Engineer: How does a nanobody grip a site where nonpolar side chains lie among acids and arginines, spread across helices and loops? The target is a LuxR C-terminal-related transcriptional regulator from Streptomyces, possibly just one domain of it.

Target sequence: MTGPGRPRLGERRRGGRGAGRGRDAEAALSRIEELTLAERDVLRLLGTGLSNAEIAGQLYLSAGTVKAHISRTLTRTGCANRVQAAVLAHDVGLLNDR

Starting nanobody: EVQLVESGGGQVETGGSLRLSCQASGSLSSFGIVAWFRQRPGKEREFVATIFIGDGYTTYGSSVKGRFTISRDNAKSTVYLQMNSLKPEDTAVYYCYARRGRVESWGQGTQVTVSS

The predicted pose of the binder on its target:
Amino acid sequence: MTGPGRPRLGERRRGGRGAGRGRDAEAALSRIEELTLAERDVLRLLGTGLSNAEIAGQLYLSAGTVKAHISRTLTRTGCANRVQAAVLAHDVGLLNDR
Amino acid sequence: EVQLVESGGGQVETGGSLRLSCQASGSLSSFGIVAWFRQRPGKEREFVATIFIGDGYTTYGSSVKGRFTISRDNAKSTVYLQMNSLKPEDTAVYYCYARRGRVESWGQGTQVTVSS
């Protein structure tokens, strides 16, 4: 059984998440593939739990610009809220060294 | 369809290093991302590292952060995984994965075994 194309894990609905689980990360990668650099930076910073003001400070942007970036990032990734965005950032390793 | 071929796996002692290669049959620029996954014995496949082909940005799973480095050589159509400070829990089959939009490819996998 060579590295199969896209194996079905036969998984049930799951309540818990392990960091870096392959199926979750694989699906998550498809959602962030086309983000701009700015959107990816915003997603990463959301994953760290920073406020909009803290993000604005780190990116040297106005609070209004950060709010617009967050809204766009949530829309493009299909996240309903910041909590989902933080989970997404975790699943694709955005919170770790580059 | 683009094919991915992994190489560089093998047996190594705890604390040792290996470098995995993933060679694509076409240009890497045809992908948005290339990633490494692994499947440890008795475990589900798990994320290891990703590189975004357009700008070279990299991300890592928490269990490998600081020990593994993903990189690429566009001229050779190859993505690498440098694995340092290897531990027995790094023993797994390592898979190369690449995608852009609806097009995705997996390699066949290469075995890495870290002896204690």

Analyst: All structures and outcomes here are model predictions, untested by experiment. Numbering runs sequentially along each chain rather than by an antibody scheme. At the start, binder I33, F37, T50 and Y97 surround target L29, while CDR2 reaches target R40 and the stretch from V92 to L94. Each variant is compared with the reference, the best design so far.

Engineer: In CDR2, T58 grazes target D97 and R98, while T59 hydrogen-bonds to the target's V92 backbone and rests against G93 and L94. What do T58→R and T59→I do to predicted binding?

Analyst: It becomes far weaker in the model, which finds no reliable pose. Isoleucine cannot make threonine's side-chain hydrogen bond, but either edit could be responsible.

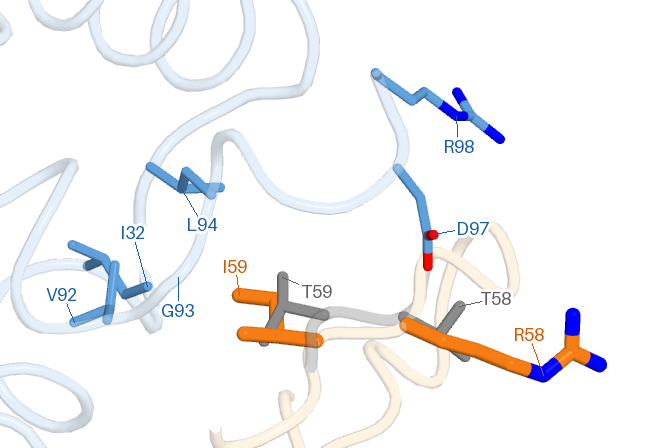
T59→I and T58→R, with old side chains gray, new ones orange, and target residues including V92, L94 and R98 blue. Each close-up shows one of several predicted models, with close polar atoms joined by dashes; only those that persist from model to model count as bonds in the text.

Engineer: Also in CDR2, F52 lies against target I32 and R40, and Y57 against target R40 and L94. Would F52→H with Y57→E hold the target more firmly in the model?

Analyst: No, far less firmly, by prediction. No dependable placement emerges, possibly because both edits put polar groups where aromatic rings cover nonpolar surface.

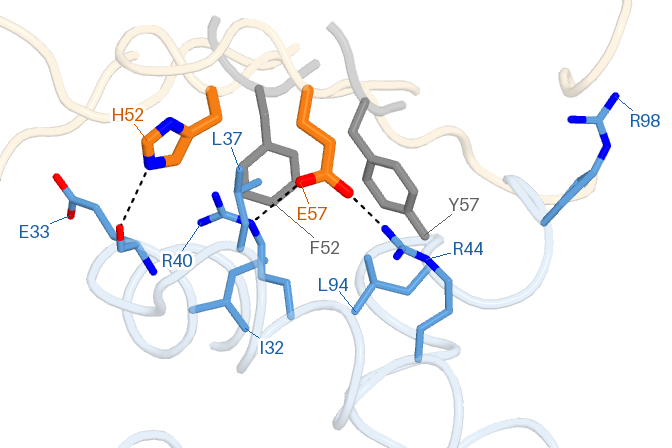
Y57→E and F52→H near target I32, R40 and L94.

Engineer: G32 in CDR1 only brushes target E33. Does G32→R tighten or loosen the modelled complex?

Analyst: It tightens the modelled complex, and this variant becomes the reference. R32 lies along target E33 and E34, and binder I33 now meets E33 too. A long, positive side chain probably suits this acidic patch.

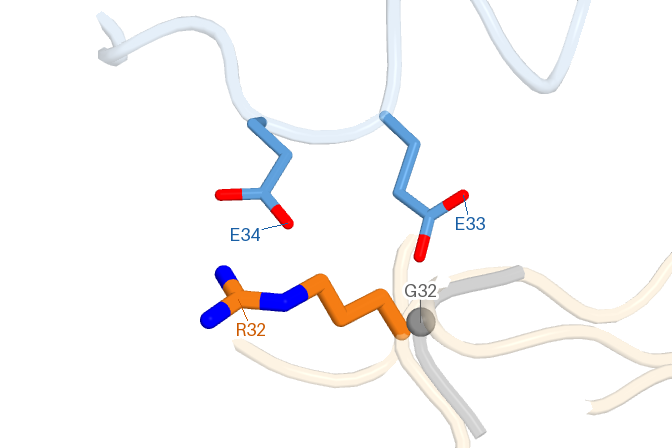
G32→R beside target E33 and E34.

Engineer: Binder T59 bonds to the target's V92 backbone, and R99 in CDR3 contacts target L29 and S30 and forms a salt bridge with E33. Would predicted binding be better or worse after T59→W and R99→S?

Analyst: Much worse, apparently, and the prediction settles on no pose. Tryptophan may crowd the target loop, and serine gives up the charge pair, but their effects cannot be separated.

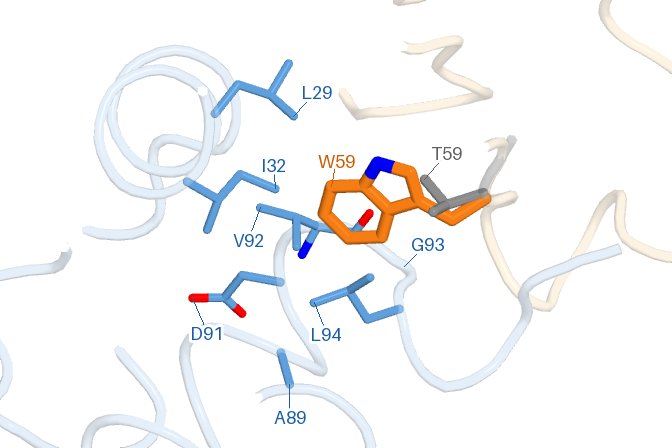
T59→W laid onto the earlier design's pose, near target V92, G93 and L94.

Engineer: Binder F52 covers target I32 and R40, and the backbone of G101 in CDR3 hydrogen-bonds to target E33. What follows from F52→V with G101→K?

Analyst: Predicted binding becomes much weaker. There is no trustworthy pose to read, though valine may be too short to stand in for the ring.

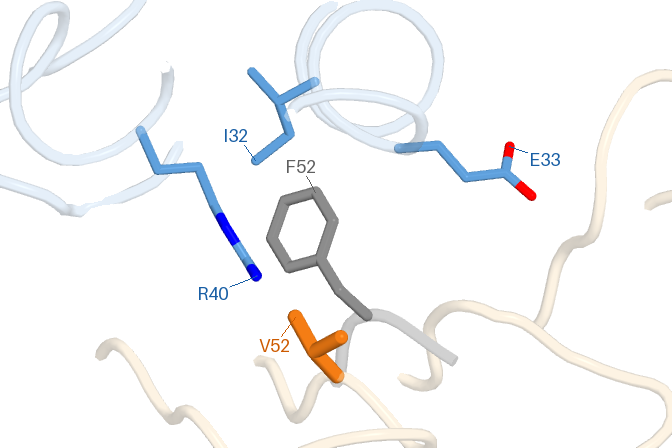
F52→V near target I32, E33 and R40.

Engineer: Starting from those same contacts, do F52→N and G101→N leave the target more firmly held than the reference does?

Analyst: No, less firmly, the model predicts. N101 keeps the backbone bond, but N52 only skims target E33 and R40, and binder Y60 leaves target R98. Lost aromatic packing plausibly outweighs the contacts gained elsewhere.

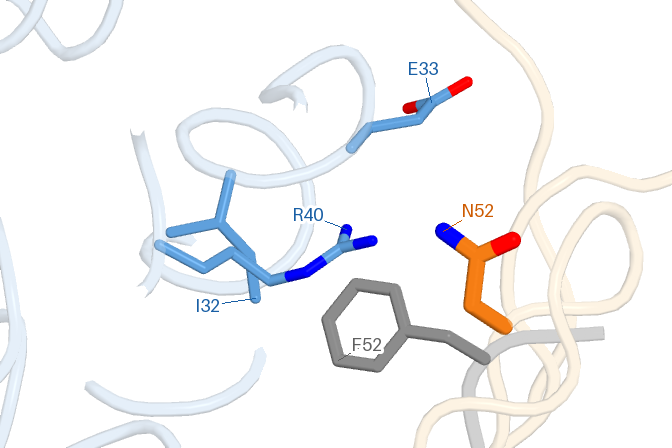
F52→N near target I32, E33 and R40.

Engineer: In CDR2, T50 touches target L29 and D55 forms a salt bridge with target R40. Do T50→V and D55→Q tighten or loosen the computed complex?

Analyst: They loosen the computed complex greatly, leaving its arrangement uncertain. Neutral glutamine cannot keep the salt bridge, which may matter, although the valine could contribute.

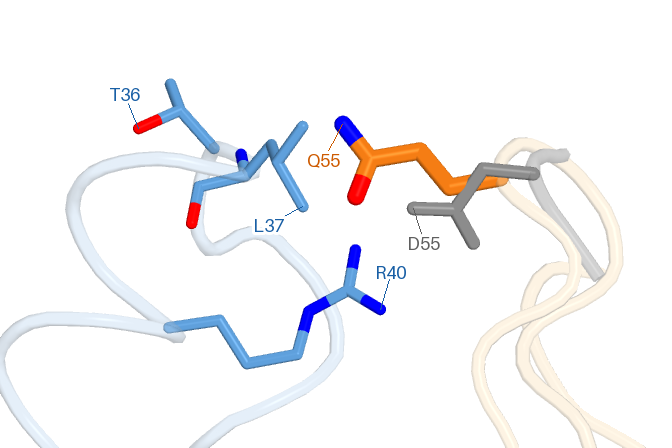
D55→Q laid onto the earlier design's pose, by target T36, L37 and R40.

Engineer: Binder T59 bonds to target V92, and E104 in CDR3 pairs with target R6. Should we expect better or worse binding after T59→Q and E104→D?

Analyst: Far worse is the prediction, with no convincing pose. One side chain grows and the other shrinks, so either polar group might miss its partner.

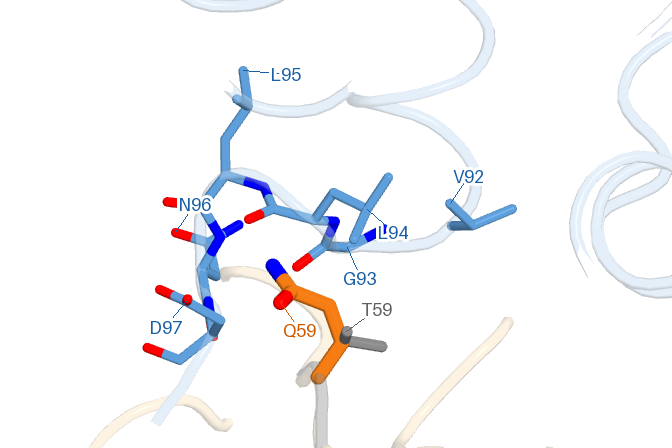
T59→Q laid onto the earlier design's pose, along target V92 to D97.

Engineer: I33 in CDR1 sits against target L29 and E33. What consequence does I33→W have?

Analyst: Computed binding becomes far weaker. W33 hydrogen-bonds to target E33 and the L29 backbone, yet framework F37 loses target A25 and L29, and framework F47 loses target V92. The large ring seems to lever the nonpolar face away, at a cost the new bonds do not repay.

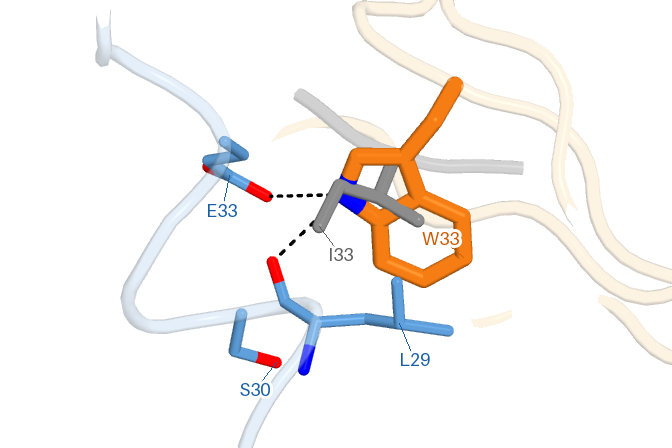
I33→W with target L29, S30 and E33.

Engineer: Binder T59 has its bond to target V92 and its packing against G93 and L94. Does T59→N alone give a firmer predicted hold?

Analyst: No, the predicted hold is less firm. N59 keeps the packing but loses the bond, and binder Y60 loses its backbone bond to target N96. Threonine's geometry appears to align this strand with the target loop in a way that polarity alone cannot.

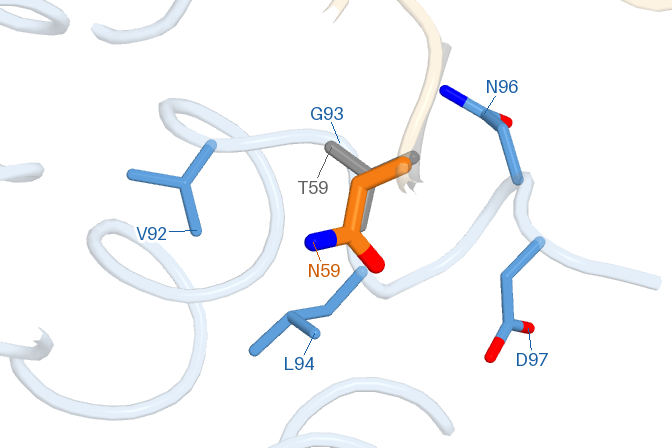
T59→N beside target V92, G93, L94 and N96.

Engineer: Binder R32 lies along target E33 and E34, and binder D55 pairs with target R40. Is the modelled complex tighter or looser with R32→H and D55→A?

Analyst: Much looser in the model, with no reliable placement. Both edits remove a charge that complements the target, a likely cause, though neither is isolated.

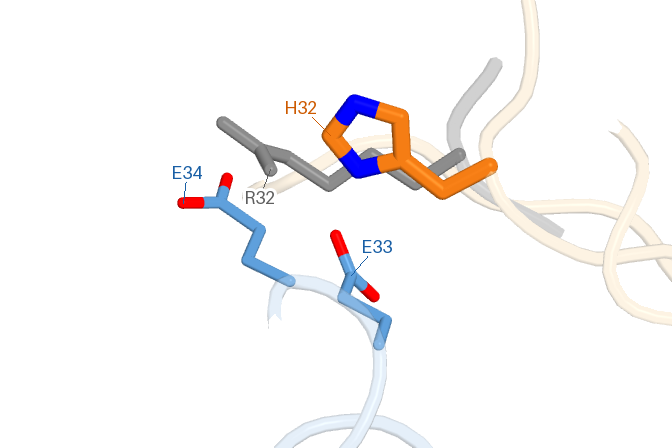
R32→H beside target E33 and E34.

Engineer: Binder Y57 now touches target R40 and L94 and hydrogen-bonds to D97. Y97, in the binder's CDR3, rests on target E26 and L29. Would Y57→F with Y97→E bind better or worse?

Analyst: Far worse, according to the prediction. F57 retains only target L94, E97 scarcely reaches target L29, and binder R99 loses its salt bridge. The missing hydroxyl at 57 and an acid placed near target E26 could both contribute.

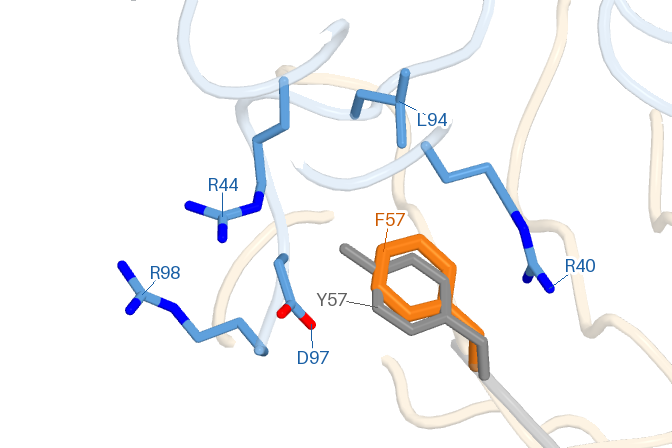
Y57→F among target R40, L94 and D97.

Engineer: In CDR3, R102 has no lasting target contact, and E104 pairs with target R6. How do R102→K and E104→K affect binding?

Analyst: Predicted binding becomes stronger, and both edits join R32 in the reference. K102 still has no steady partner, but K104 forms a salt bridge with target E26, to which binder Y97 also gains a hydrogen bond. The charge reversal may help, since E104 starts out near that acid, but the edits are only seen together.

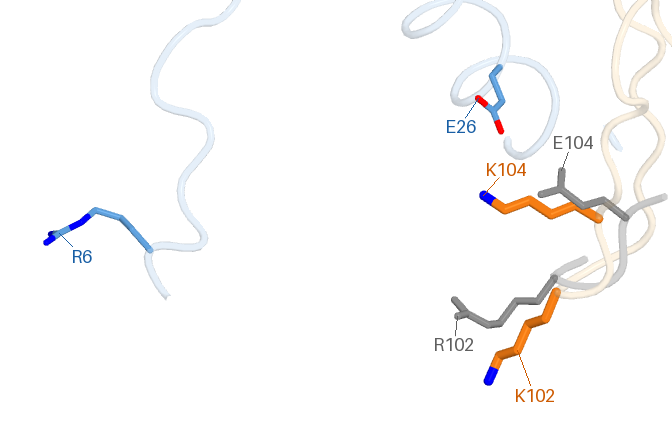
E104→K and R102→K with target R6 and E26.

Engineer: Binder T50 touches target L29, and binder Y57 covers target R40 and L94. Is the target held more firmly after T50→V and Y57→R?

Analyst: No, less firmly in the model. V50 keeps its contact, while R57 trades the old ones for target L37 and a salt bridge with D41. Binder I33 and R99 also lose some packing. The new charge pair apparently does not make up for what is lost.

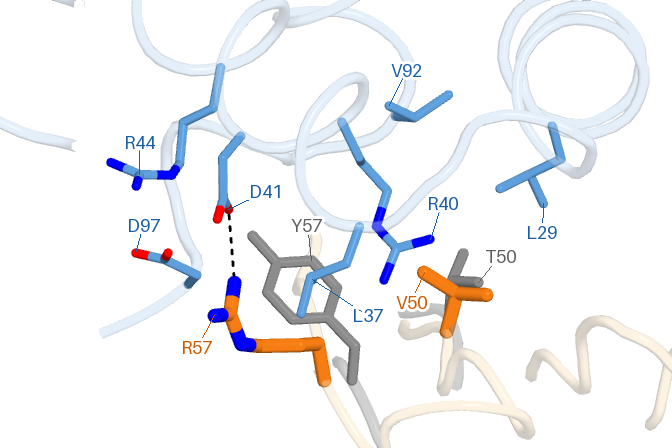
Y57→R and T50→V with target L29, L37, R40 and D41.

Engineer: Binder Y57 still covers target R40 and L94, and the binder's G101 backbone bonds to target E33. Do Y57→W and G101→T tighten or loosen the modelled complex?

Analyst: They tighten it in the model, and both enter the reference. W57 spreads over target L37, R40, D41, R44, L94 and D97, hydrogen-bonding to D97. T101 only grazes the target, and binder K102 takes over the backbone bond to target E33. The broad ring bridging helix and loop is a plausible reason, though T101 may share the credit.

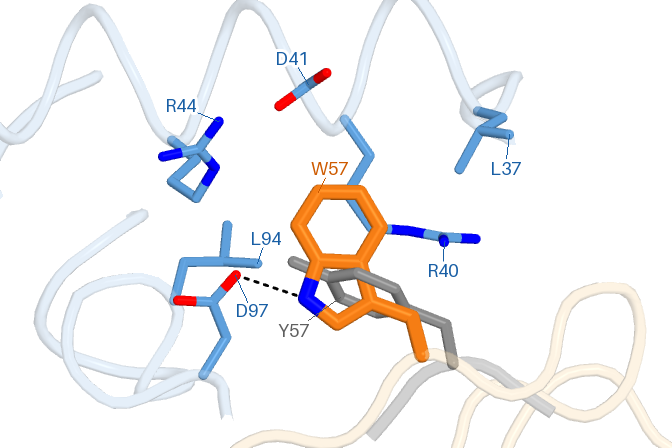
Y57→W among target L37, R40, D41, R44, L94 and D97.

Engineer: R100 in CDR3 just brushes target E33. Would binding be better or worse after R100→K?

Analyst: Neither; it is predicted to be similar, so the reference stays. K100 makes no lasting contact, and binder K102 loses its backbone bond to target E33. The contacts do not explain why that loss costs so little.

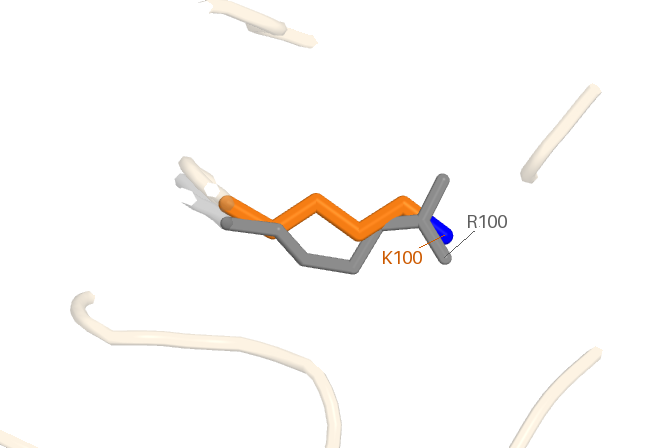
R100→K, with no target residue close enough to be drawn.

Engineer: Binder R99 lies across target L29, S30 and E33, forming a salt bridge with that glutamate. What does R99→T do?

Analyst: Binding is expected to weaken. T99 hydrogen-bonds to target E33, but the packing and salt bridge disappear. Arginine's reach and charge both seem useful here.

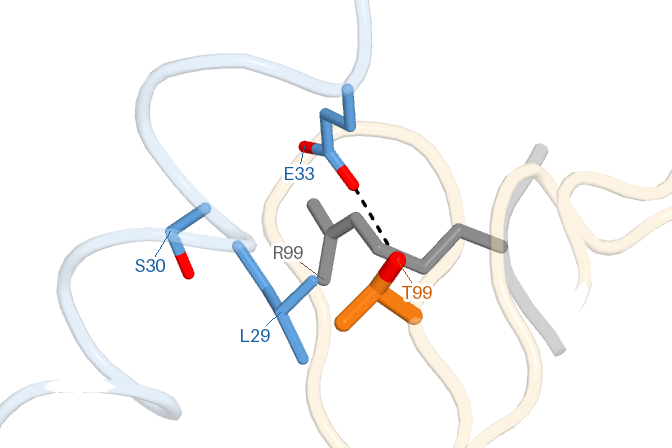
R99→T with target L29, S30 and E33.

Engineer: Binder D55 touches target L37 and pairs with R40, while binder K104 pairs with target E26. Do D55→P and K104→Y give a firmer hold than the reference?

Analyst: No, the predicted hold is far less firm. Neither new residue keeps a steady contact, binder F52 loses target R40, and binder W57 loses target D41 and R44. Removing the salt bridges probably hurts, and proline may also distort CDR2.

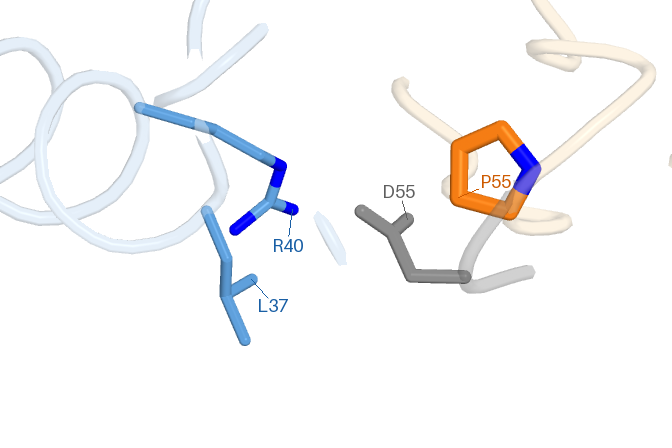
D55→P near target L37 and R40.

Engineer: Which design is best overall?

Analyst: The one carrying G32→R, Y57→W, G101→T, R102→K and E104→K. It is predicted to bind far better than the start, with a confidently modelled interface.

Final sequence: EVQLVESGGGQVETGGSLRLSCQASGSLSSFRIVAWFRQRPGKEREFVATIFIGDGWTTYGSSVKGRFTISRDNAKSTVYLQMNSLKPEDTAVYYCYARRTKVKSWGQGTQVTVSS

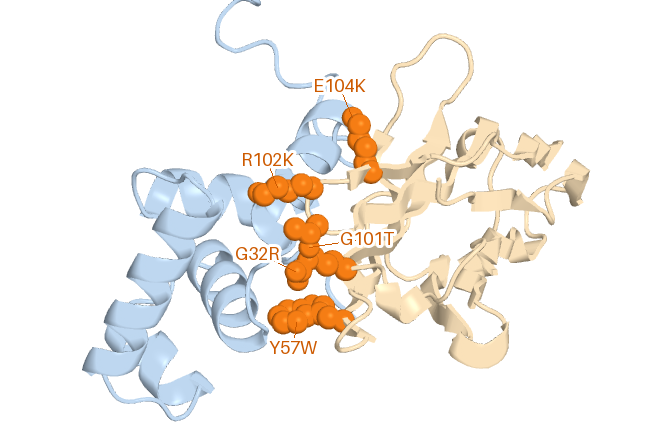
The whole final complex, with the target pale blue, the binder pale orange and the side chains that differ from the start as orange spheres.

Engineer: What does this target want from a binder?

Analyst: The predictions favor a snug, largely nonpolar face around target A25, L29 and V92, supplied by binder I33, F37, F47 and Y97. Beside it they favor aromatic rings, phenylalanine at binder 52 and tryptophan at 57, with threonine at 59 bonding to the target backbone.

They also favor locally matched charges: long, basic side chains at binder 32, 99 and 104 facing target E26, E33 and E34, and aspartate at binder 55 facing target R40. In the final design, binder K102 pairs with target E34 as well. The evidence is cleanest at binder 32, 33, 59 and 99, where single edits isolate the effect; the rest depends on paired edits or modelled contacts.

The predictions argue against extra bulk at binder 33, replacing T59, shortening R99, or giving up aromatic packing or the D55 salt bridge. New polar bonds seem a poor trade when they cost existing packing.